Today's target is a tetratricopeptide repeat protein from Enterobacterales, and the binder is a 72-residue minibinder.

Target sequence: MKRIVCVIFAILLLSACDSKPSQREIESAANKGDSSAQYELYRLYSTGKATEGKNDDVAIMWLEKAAEENNSNAQYMLGTIYNIGSQGVIKNSQKSAYWLERSVKSGNETALFLTAMNYWYGWGVNKDPVKAYAYLLVAQSFDNEHAKKQDVEFRYAISQEQREEAEEMAVAIKKKHFKK

Starting binder sequence: MDLKEVKKKVKEKKKEVKKKVKEVKENGDDINDAIDDMYELKMFITDVKGDEFKEIREDAQEFLKEQLDLIL

A model of the two together, with the target as the first chain:
Amino acid sequence: MKRIVCVIFAILLLSACDSKPSQREIESAANKGDSSAQYELYRLYSTGKATEGKNDDVAIMWLEKAAEENNSNAQYMLGTIYNIGSQGVIKNSQKSAYWLERSVKSGNETALFLTAMNYWYGWGVNKDPVKAYAYLLVAQSFDNEHAKKQDVEFRYAISQEQREEAEEMAVAIKKKHFKK
Amino acid sequence: MDLKEVKKKVKEKKKEVKKKVKEVKENGDDINDAIDDMYELKMFITDVKGDEFKEIREDAQEFLKEQLDLIL
Repeated sequence: MKRIVCVIFAILLLSACDSKPSQREIESAANKGDSSAQYELYRLYSTGKATEGKNDDVAIMWLEKAAEENNSNAQYMLGTIYNIGSQGVIKNSQKSAYWLERSVKSGNETALFLTAMNYWYGWGVNKDPVKAYAYLLVAQSFDNEHAKKQDVEFRYAISQEQREEAEEMAVAIKKKHFKK
Repeated sequence: MDLKEVKKKVKEKKKEVKKKVKEVKENGDDINDAIDDMYELKMFITDVKGDEFKEIREDAQEFLKEQLDLIL
């Protein structure tokens, strides 16, 4: 809330008391390994809201740190960036597949469909249609509409034995990484 | 599929991506559906094999970069 006229001096620095942490406070937490603070620094530098303005090199550095600290949203985002090539990052399918699957293993359901496609097409991993269908089934269990749309194509492209193996793997994946 | 059909399908998938990106930008919607639609376009251009589709694939990849940059 900006009250430039009303906050000439008495209230202006008190708008800093509106409970949002300062960038310096976020930086302190991020330097201590707080992955949520590291992800917030990514957002500040990528959107130009940092005190220093927009800086994609710094933004990506903080995103990588947050991903290393198992922030599953940072892992998802970093994987998407490596898949397409954005914010000064050169496309790298191996790094994309790595971070997207790390995001799944950190419990992020939004990375399931993308990881399934990586294994289906061999993007950054060796093709593995059984593992791909297993990830697709887990994504469907979370109501992912893109995964539901792809089910018929995957099901008819693999054998009944492969479908049964994928179903068992899907149960194991969901139990290990999404049990609550 | 021939070149004309591939161009039509790519145009349709680009429209779907643009719609979701617009919703993210205007409404603050979650980026996940937009990213999934971007993957759908990537899947399609991967499925259309052949050197005759090289320019369409490259154009689609550049389009995806532009769209992702709008929501990151």

Every complex here was computed, and so was every verdict on how well a mutant bound; nothing was measured.

## Mutant 1: Leu64→Tyr, Lys65→Asn, Leu72→Pro

This triple mutant was predicted to be strongly harmful, so the starting design remained the incumbent. Leu64 and Lys65 sat on the binder's third helix, against the target's Ile84 and Gly85; Leu72, the last residue, lay against Met77, Ile81 and Gln87. Tyr64 gained a hydrogen bond to the target's Asn83, but Asn65 and Pro72 held no steady contact. Losing the nonpolar contacts of Leu72 may have contributed, though the three substitutions cannot be separated.

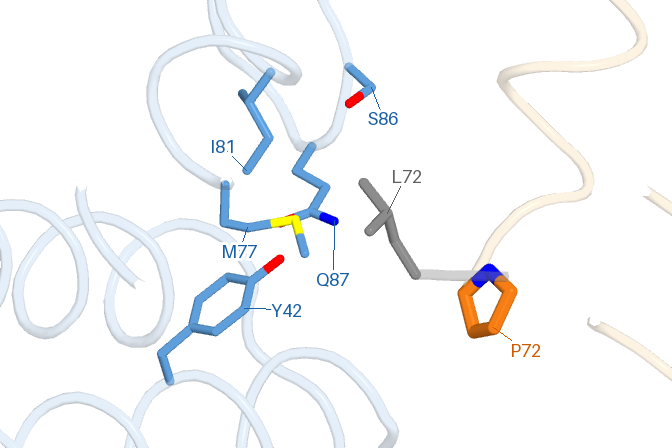
Close-up of Leu72→Pro, with the old side chain in gray, the new one in orange, and the target's Tyr42, Met77, Ile81, Ser86 and Gln87 in blue. Here and below, any dashes link polar atoms that lie close in one sampled model; some don't hold up in repeat predictions, and the text doesn't count them.

## Mutant 2: Ile35→Trp

A single substitution in the middle of helix 2 was computed to be highly unfavorable, and the incumbent stood. Ile35 had nestled among the target's Tyr76, Thr80 and Leu114. The model could not place Trp35 with any confidence, so its new contacts cannot be read. Perhaps the much larger tryptophan was simply too big for the space that isoleucine had filled.

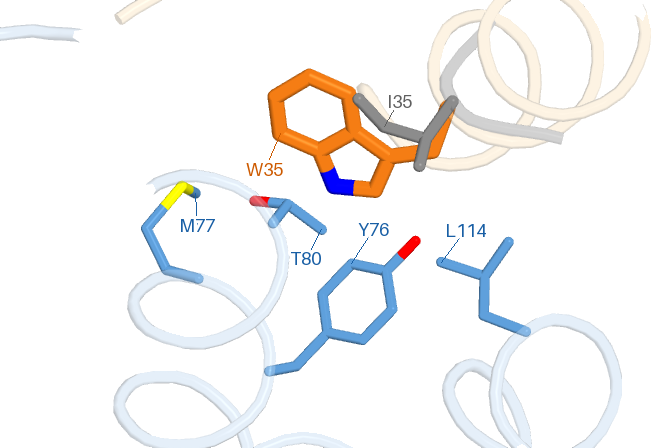
Close-up of Ile35→Trp beside the target's Tyr76, Met77, Thr80 and Leu114.

## Mutant 3: Asp33→Glu, Glu40→His, Leu72→Tyr

Together these were predicted to be harmful, and the incumbent was kept. On helix 2, residue 33 only grazed the target's His146 before and after. Glu40 had paired its negative charge with the target's Lys149; His40 gave that up and touched Phe113 and His146 instead. At the chain end, Tyr72 gained Thr80, including a hydrogen bond, but lost Gln87. The missing salt bridge is one plausible cause, but the set doesn't isolate it.

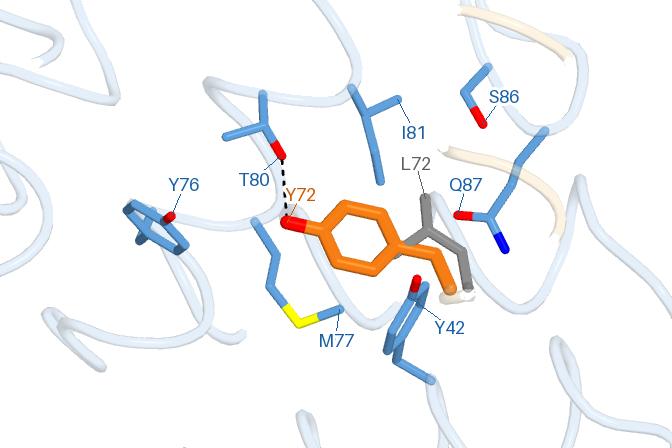
Close-up of Leu72→Tyr with the target's Tyr42, Tyr76, Met77, Thr80, Ile81, Ser86 and Gln87.

## Mutant 4: Leu72→Met

Taken alone, this substitution was predicted to be harmless, with no real change, so the incumbent stayed. Met72 kept all three of leucine's neighbors on the target: Met77, Ile81 and Gln87. Nearby, the binder's Asp69 picked up a hydrogen bond to the backbone of Gln87. Leucine and methionine are both nonpolar and similar in size, which probably explains the tie.

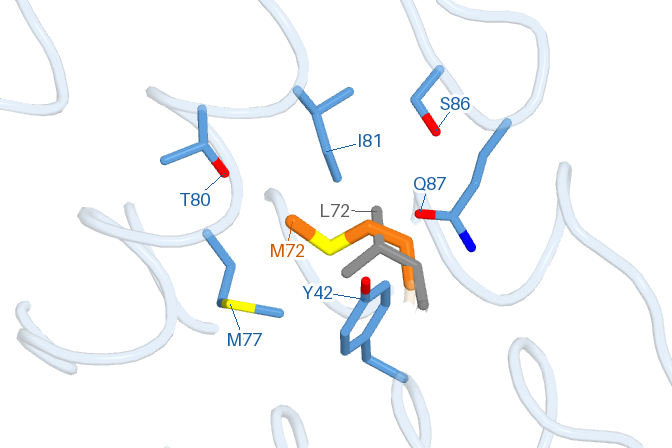
Close-up of Leu72→Met with the target's Tyr42, Met77, Thr80, Ile81, Ser86 and Gln87.

## Mutant 5: Lys65→Gln

Here too the substitution was computed to be neutral, and the incumbent was unchanged. Lys65 had rested on the target's Gly85. Gln65 stayed there and added a hydrogen bond to that glycine's backbone, while the binder's Met38 reached the target's Ile84. The extra contacts brought no predicted gain, perhaps because a polar side chain at this spot can be satisfied equally well by water.

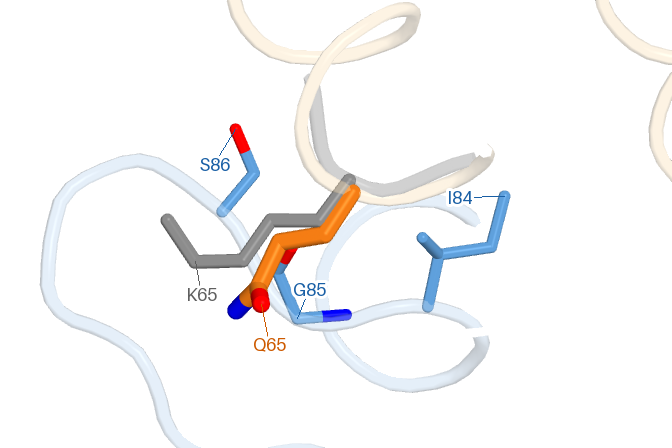
Close-up of Lys65→Gln beside the target's Ile84, Gly85 and Ser86.

## Mutant 6: Lys42→Met, Thr46→Ala, Lys65→Met

This combination was predicted to be strongly harmful; the incumbent held its place. On helix 2, Lys42 had hydrogen-bonded to the target's Asn83 while lying against Asn83 and Trp123. Met42 kept the contacts but not the hydrogen bond. Thr46 had touched Tyr121 and Trp123, and the smaller Ala46 reached only Tyr121. Met65 made just light contact with Ile84 and Gly85. Lost polar bonding and lost bulk are both candidates, and nothing here chooses between them.

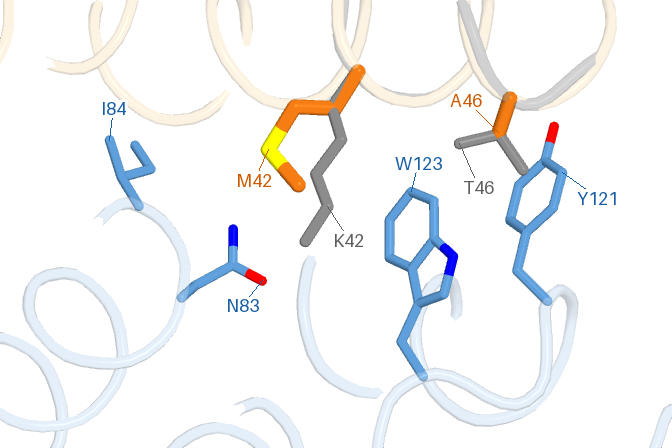
Close-up of Lys42→Met and Thr46→Ala with the target's Asn83, Ile84, Tyr121 and Trp123.

## Mutant 7: Lys65→Tyr

Swapping lysine for a large aromatic was computed to be neither favorable nor unfavorable, and the incumbent carried on. Tyr65 covered the target's Gly85 and Ser86 and hydrogen-bonded to the backbone of Gly88. Lys42 and Asp69 of the binder also gained hydrogen bonds to the target's backbone. The contacts don't explain why so many additions left the prediction level.

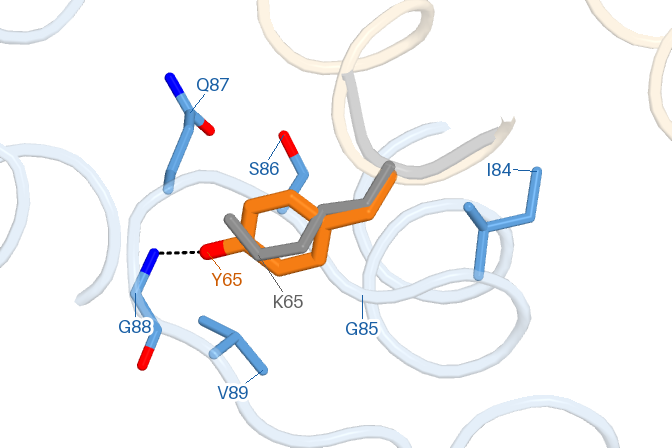
Close-up of Lys65→Tyr with the target's Ile84, Gly85, Ser86, Gln87, Gly88 and Val89.

## Mutant 8: Asp37→Ser, Met43→Val, Thr46→Leu

The prediction for this trio on helix 2 was strongly harmful, leaving the incumbent in place. Asp37 had hydrogen-bonded to the target's His146, and Ser37 only brushed it. Val43 kept Met117, Tyr121 and Trp123 but lost Gln150, while Leu46 kept Trp123 and lost Tyr121. Binder Asp47 also dropped its hydrogen bond to Tyr121. Valine's shorter side chain may have filled the space less well than methionine, but the blame is shared among three changes.

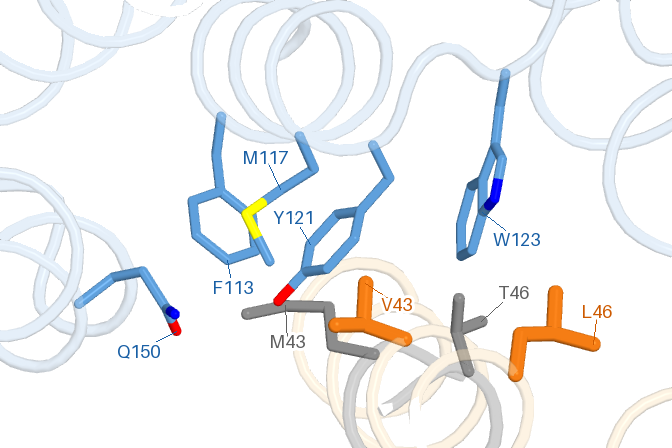
Close-up of Met43→Val and Thr46→Leu with the target's Phe113, Met117, Tyr121, Trp123 and Gln150.

## Mutant 9: Glu40→Leu, Lys65→Arg, Leu68→Met

As a set, these were computed to be unfavorable, and the incumbent survived. Leu40 lost the salt bridge to the target's Lys149 and lay against Phe113 and His146. Arg65 shifted from Gly85 to Ile84. Leu68, on helix 3, had covered Ile84 and Ser86; Met68 covered Thr80 and Ile84. The lost charge pairing may have mattered, but no single substitution can be held responsible.

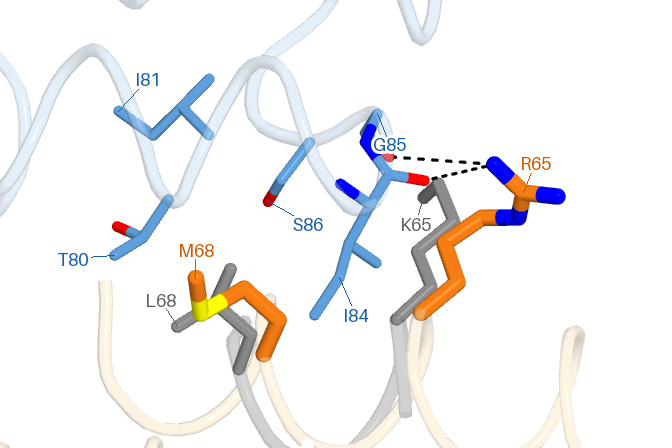
Close-up of Leu68→Met and Lys65→Arg with the target's Thr80, Ile81, Ile84, Gly85 and Ser86.

## Mutant 10: Asp36→Phe, Asp37→Thr, Phe44→Leu

This mutant was predicted to be helpful and became the new incumbent, so all three substitutions were carried forward. Asp36 had touched the target's Phe113 and His146 and hydrogen-bonded to Asn144. Phe36 gave up that bond and spread over Thr110, Phe113, Leu114 and His146. Thr37 lost aspartate's hydrogen bond to His146, which the binder's Asp33 now made. Residue 44 had no steady target contact either way. An aromatic ring suits this largely nonpolar patch, a likely reason for the gain, though Phe36 was not tested alone.

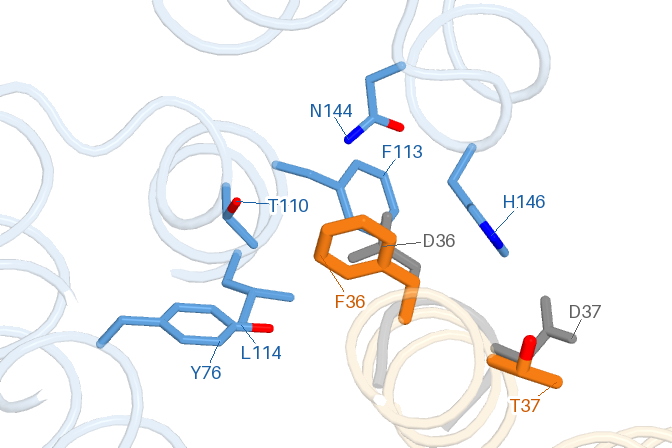
Close-up of Asp36→Phe and Asp37→Thr with the target's Tyr76, Thr110, Phe113, Leu114, Asn144 and His146.

## Mutant 11: Lys65→Gln

Retried on the new incumbent, this substitution was again predicted to be harmless, and it was not adopted. Lys65 now only skimmed the target's Ile84 and Gly85; Gln65 sat more firmly on Gly85. Such a small change at a lightly used position would be expected to count for little.

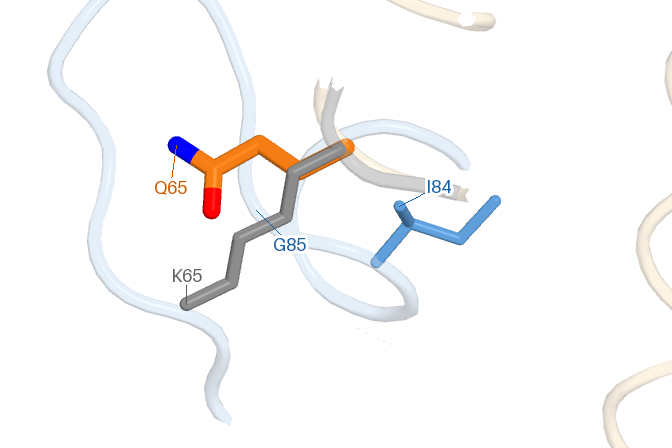
Close-up of Lys65→Gln beside the target's Ile84 and Gly85.

## Mutant 12: Tyr39→Ile

On helix 2, this single substitution was computed to be favorable, and it became the incumbent. Tyr39 had hydrogen-bonded to the target's Asn83 and touched Asn83, Leu114, Met117 and Trp123. Ile39 lost Asn83 altogether but gained Ile84 and Phe113 while keeping the other three. The likely reason is that a fully nonpolar side chain better matches these nonpolar neighbors.

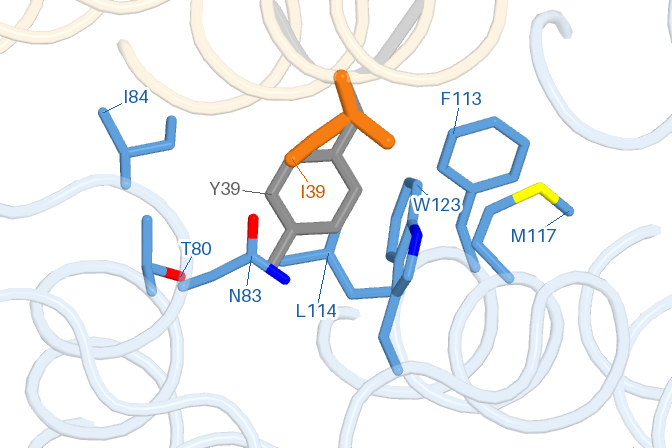
Close-up of Tyr39→Ile with the target's Thr80, Asn83, Ile84, Phe113, Leu114, Met117 and Trp123.

## Mutant 13: Gln61→Glu

This helix 3 substitution was predicted to make no difference, so the incumbent remained. Gln61 had just grazed the target's Lys91, whereas Glu61 formed a salt bridge with it. Opposite charges attract, but both must also give up some water to pair, which may have cancelled the benefit.

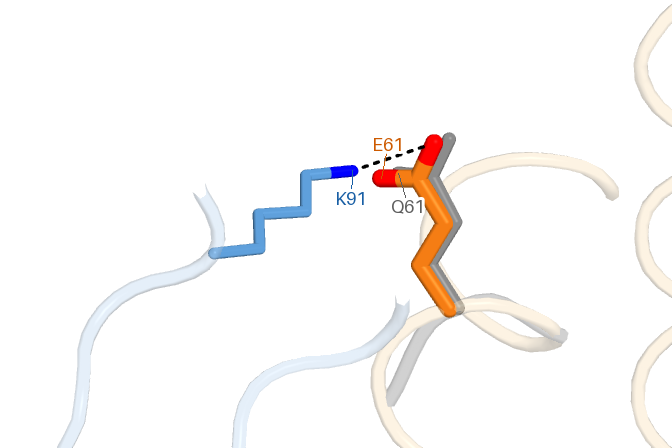
Close-up of Gln61→Glu beside the target's Lys91.

## Mutant 14: Phe36→Trp

One aromatic for another was computed to be neutral, and Phe36 stayed with the incumbent. Trp36 kept the target's Thr110, Phe113 and His146, but exchanged Leu114 for Asn144. Both side chains are large and aromatic, so similar predictions are unsurprising.

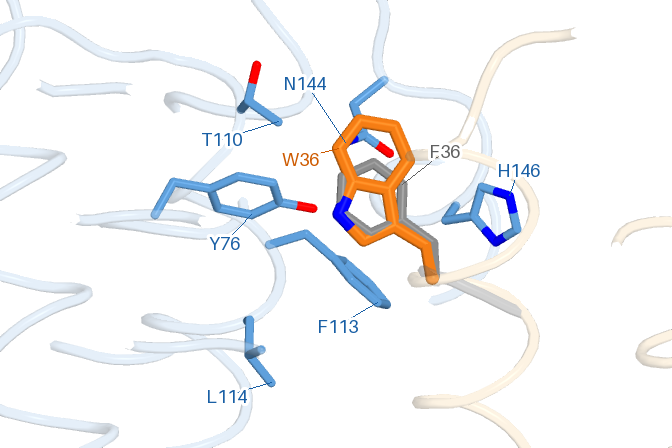
Close-up of Phe36→Trp with the target's Tyr76, Thr110, Phe113, Leu114, Asn144 and His146.

## Mutant 15: Thr37→Asn

Predicted to be harmless, this substitution left the incumbent as it was. Both Thr37 and Asn37 made only slight contact with the target's His146. Two small, uncharged polar side chains at the edge of the contact would be expected to behave alike.

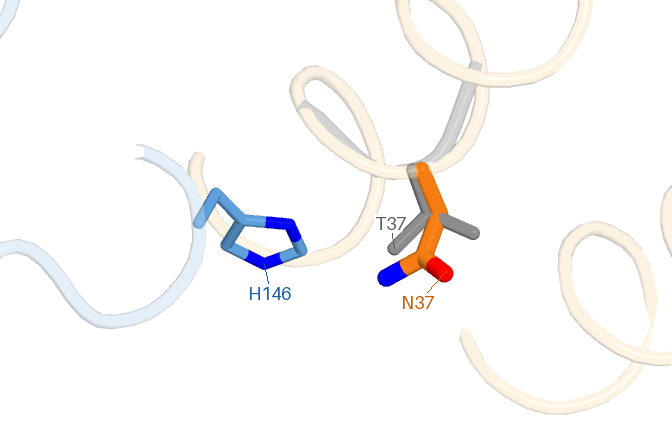
Close-up of Thr37→Asn beside the target's His146.

## Mutant 16: Glu40→Leu

On its own, this substitution was computed to be neither helpful nor harmful, and the incumbent kept Glu40. Glu40 had a hydrogen bond to the target's His146 and a salt bridge with Lys149. Leu40 lost both but lay against His146. That nonpolar contact may have offset the lost polar ones.

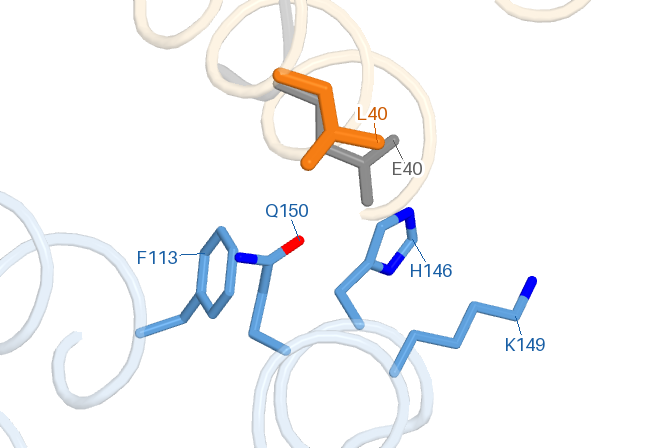
Close-up of Glu40→Leu with the target's Phe113, His146, Lys149 and Gln150.

## The final design

The best design was therefore the incumbent from mutant 12: the starting binder with Asp36→Phe, Asp37→Thr, Tyr39→Ile and Phe44→Leu. It was predicted to be far more favorable than the start, with a confidently modelled interface.

Final binder sequence: MDLKEVKKKVKEKKKEVKKKVKEVKENGDDINDAIFTMIELKMLITDVKGDEFKEIREDAQEFLKEQLDLIL

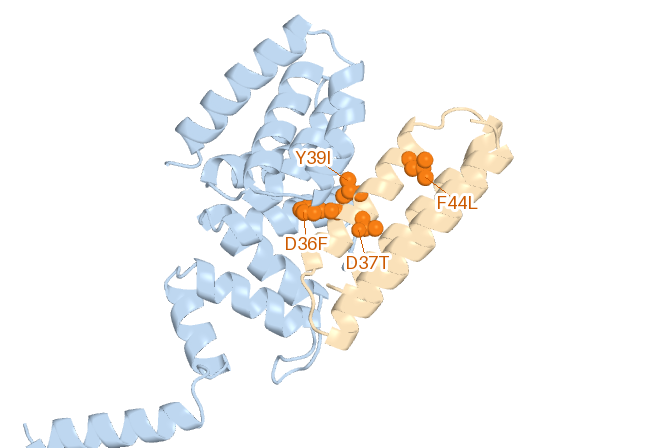
The whole final complex, with the target in pale blue, the binder in pale orange, and the side chains that differ from the start as orange spheres.

## What this target wants from a binder

The predictions favored a helix 2 that puts nonpolar bulk against the target's Thr110, Phe113, Leu114 and Met117. Position 39 gave the clearest lesson: isoleucine was preferred to tyrosine. Position 36 appeared to want a large aromatic, with Phe and Trp equivalent, although Phe36 arrived in company. Position 35 called for isoleucine and did not tolerate tryptophan.

Farther along helix 2, Lys42, Met43 and Thr46 met Asn83, Tyr121 and Trp123. Every mutant that altered them was predicted to do badly, but always in combination, so keeping them is prudent rather than proven. At the chain end, position 72 accepted leucine or methionine; proline and tyrosine appeared only in sets that lost.

Some positions were forgiving. Residue 65 took Lys, Gln or Tyr alike, residue 61 gained nothing from a salt bridge, and residue 37 accepted Thr or Asn. Glu40 could become leucine without predicted cost in the final background, so its salt bridge looked dispensable there.

What to avoid, then, is oversized bulk at position 35, and trading away nonpolar contact for an extra hydrogen bond or charge pair at the edge.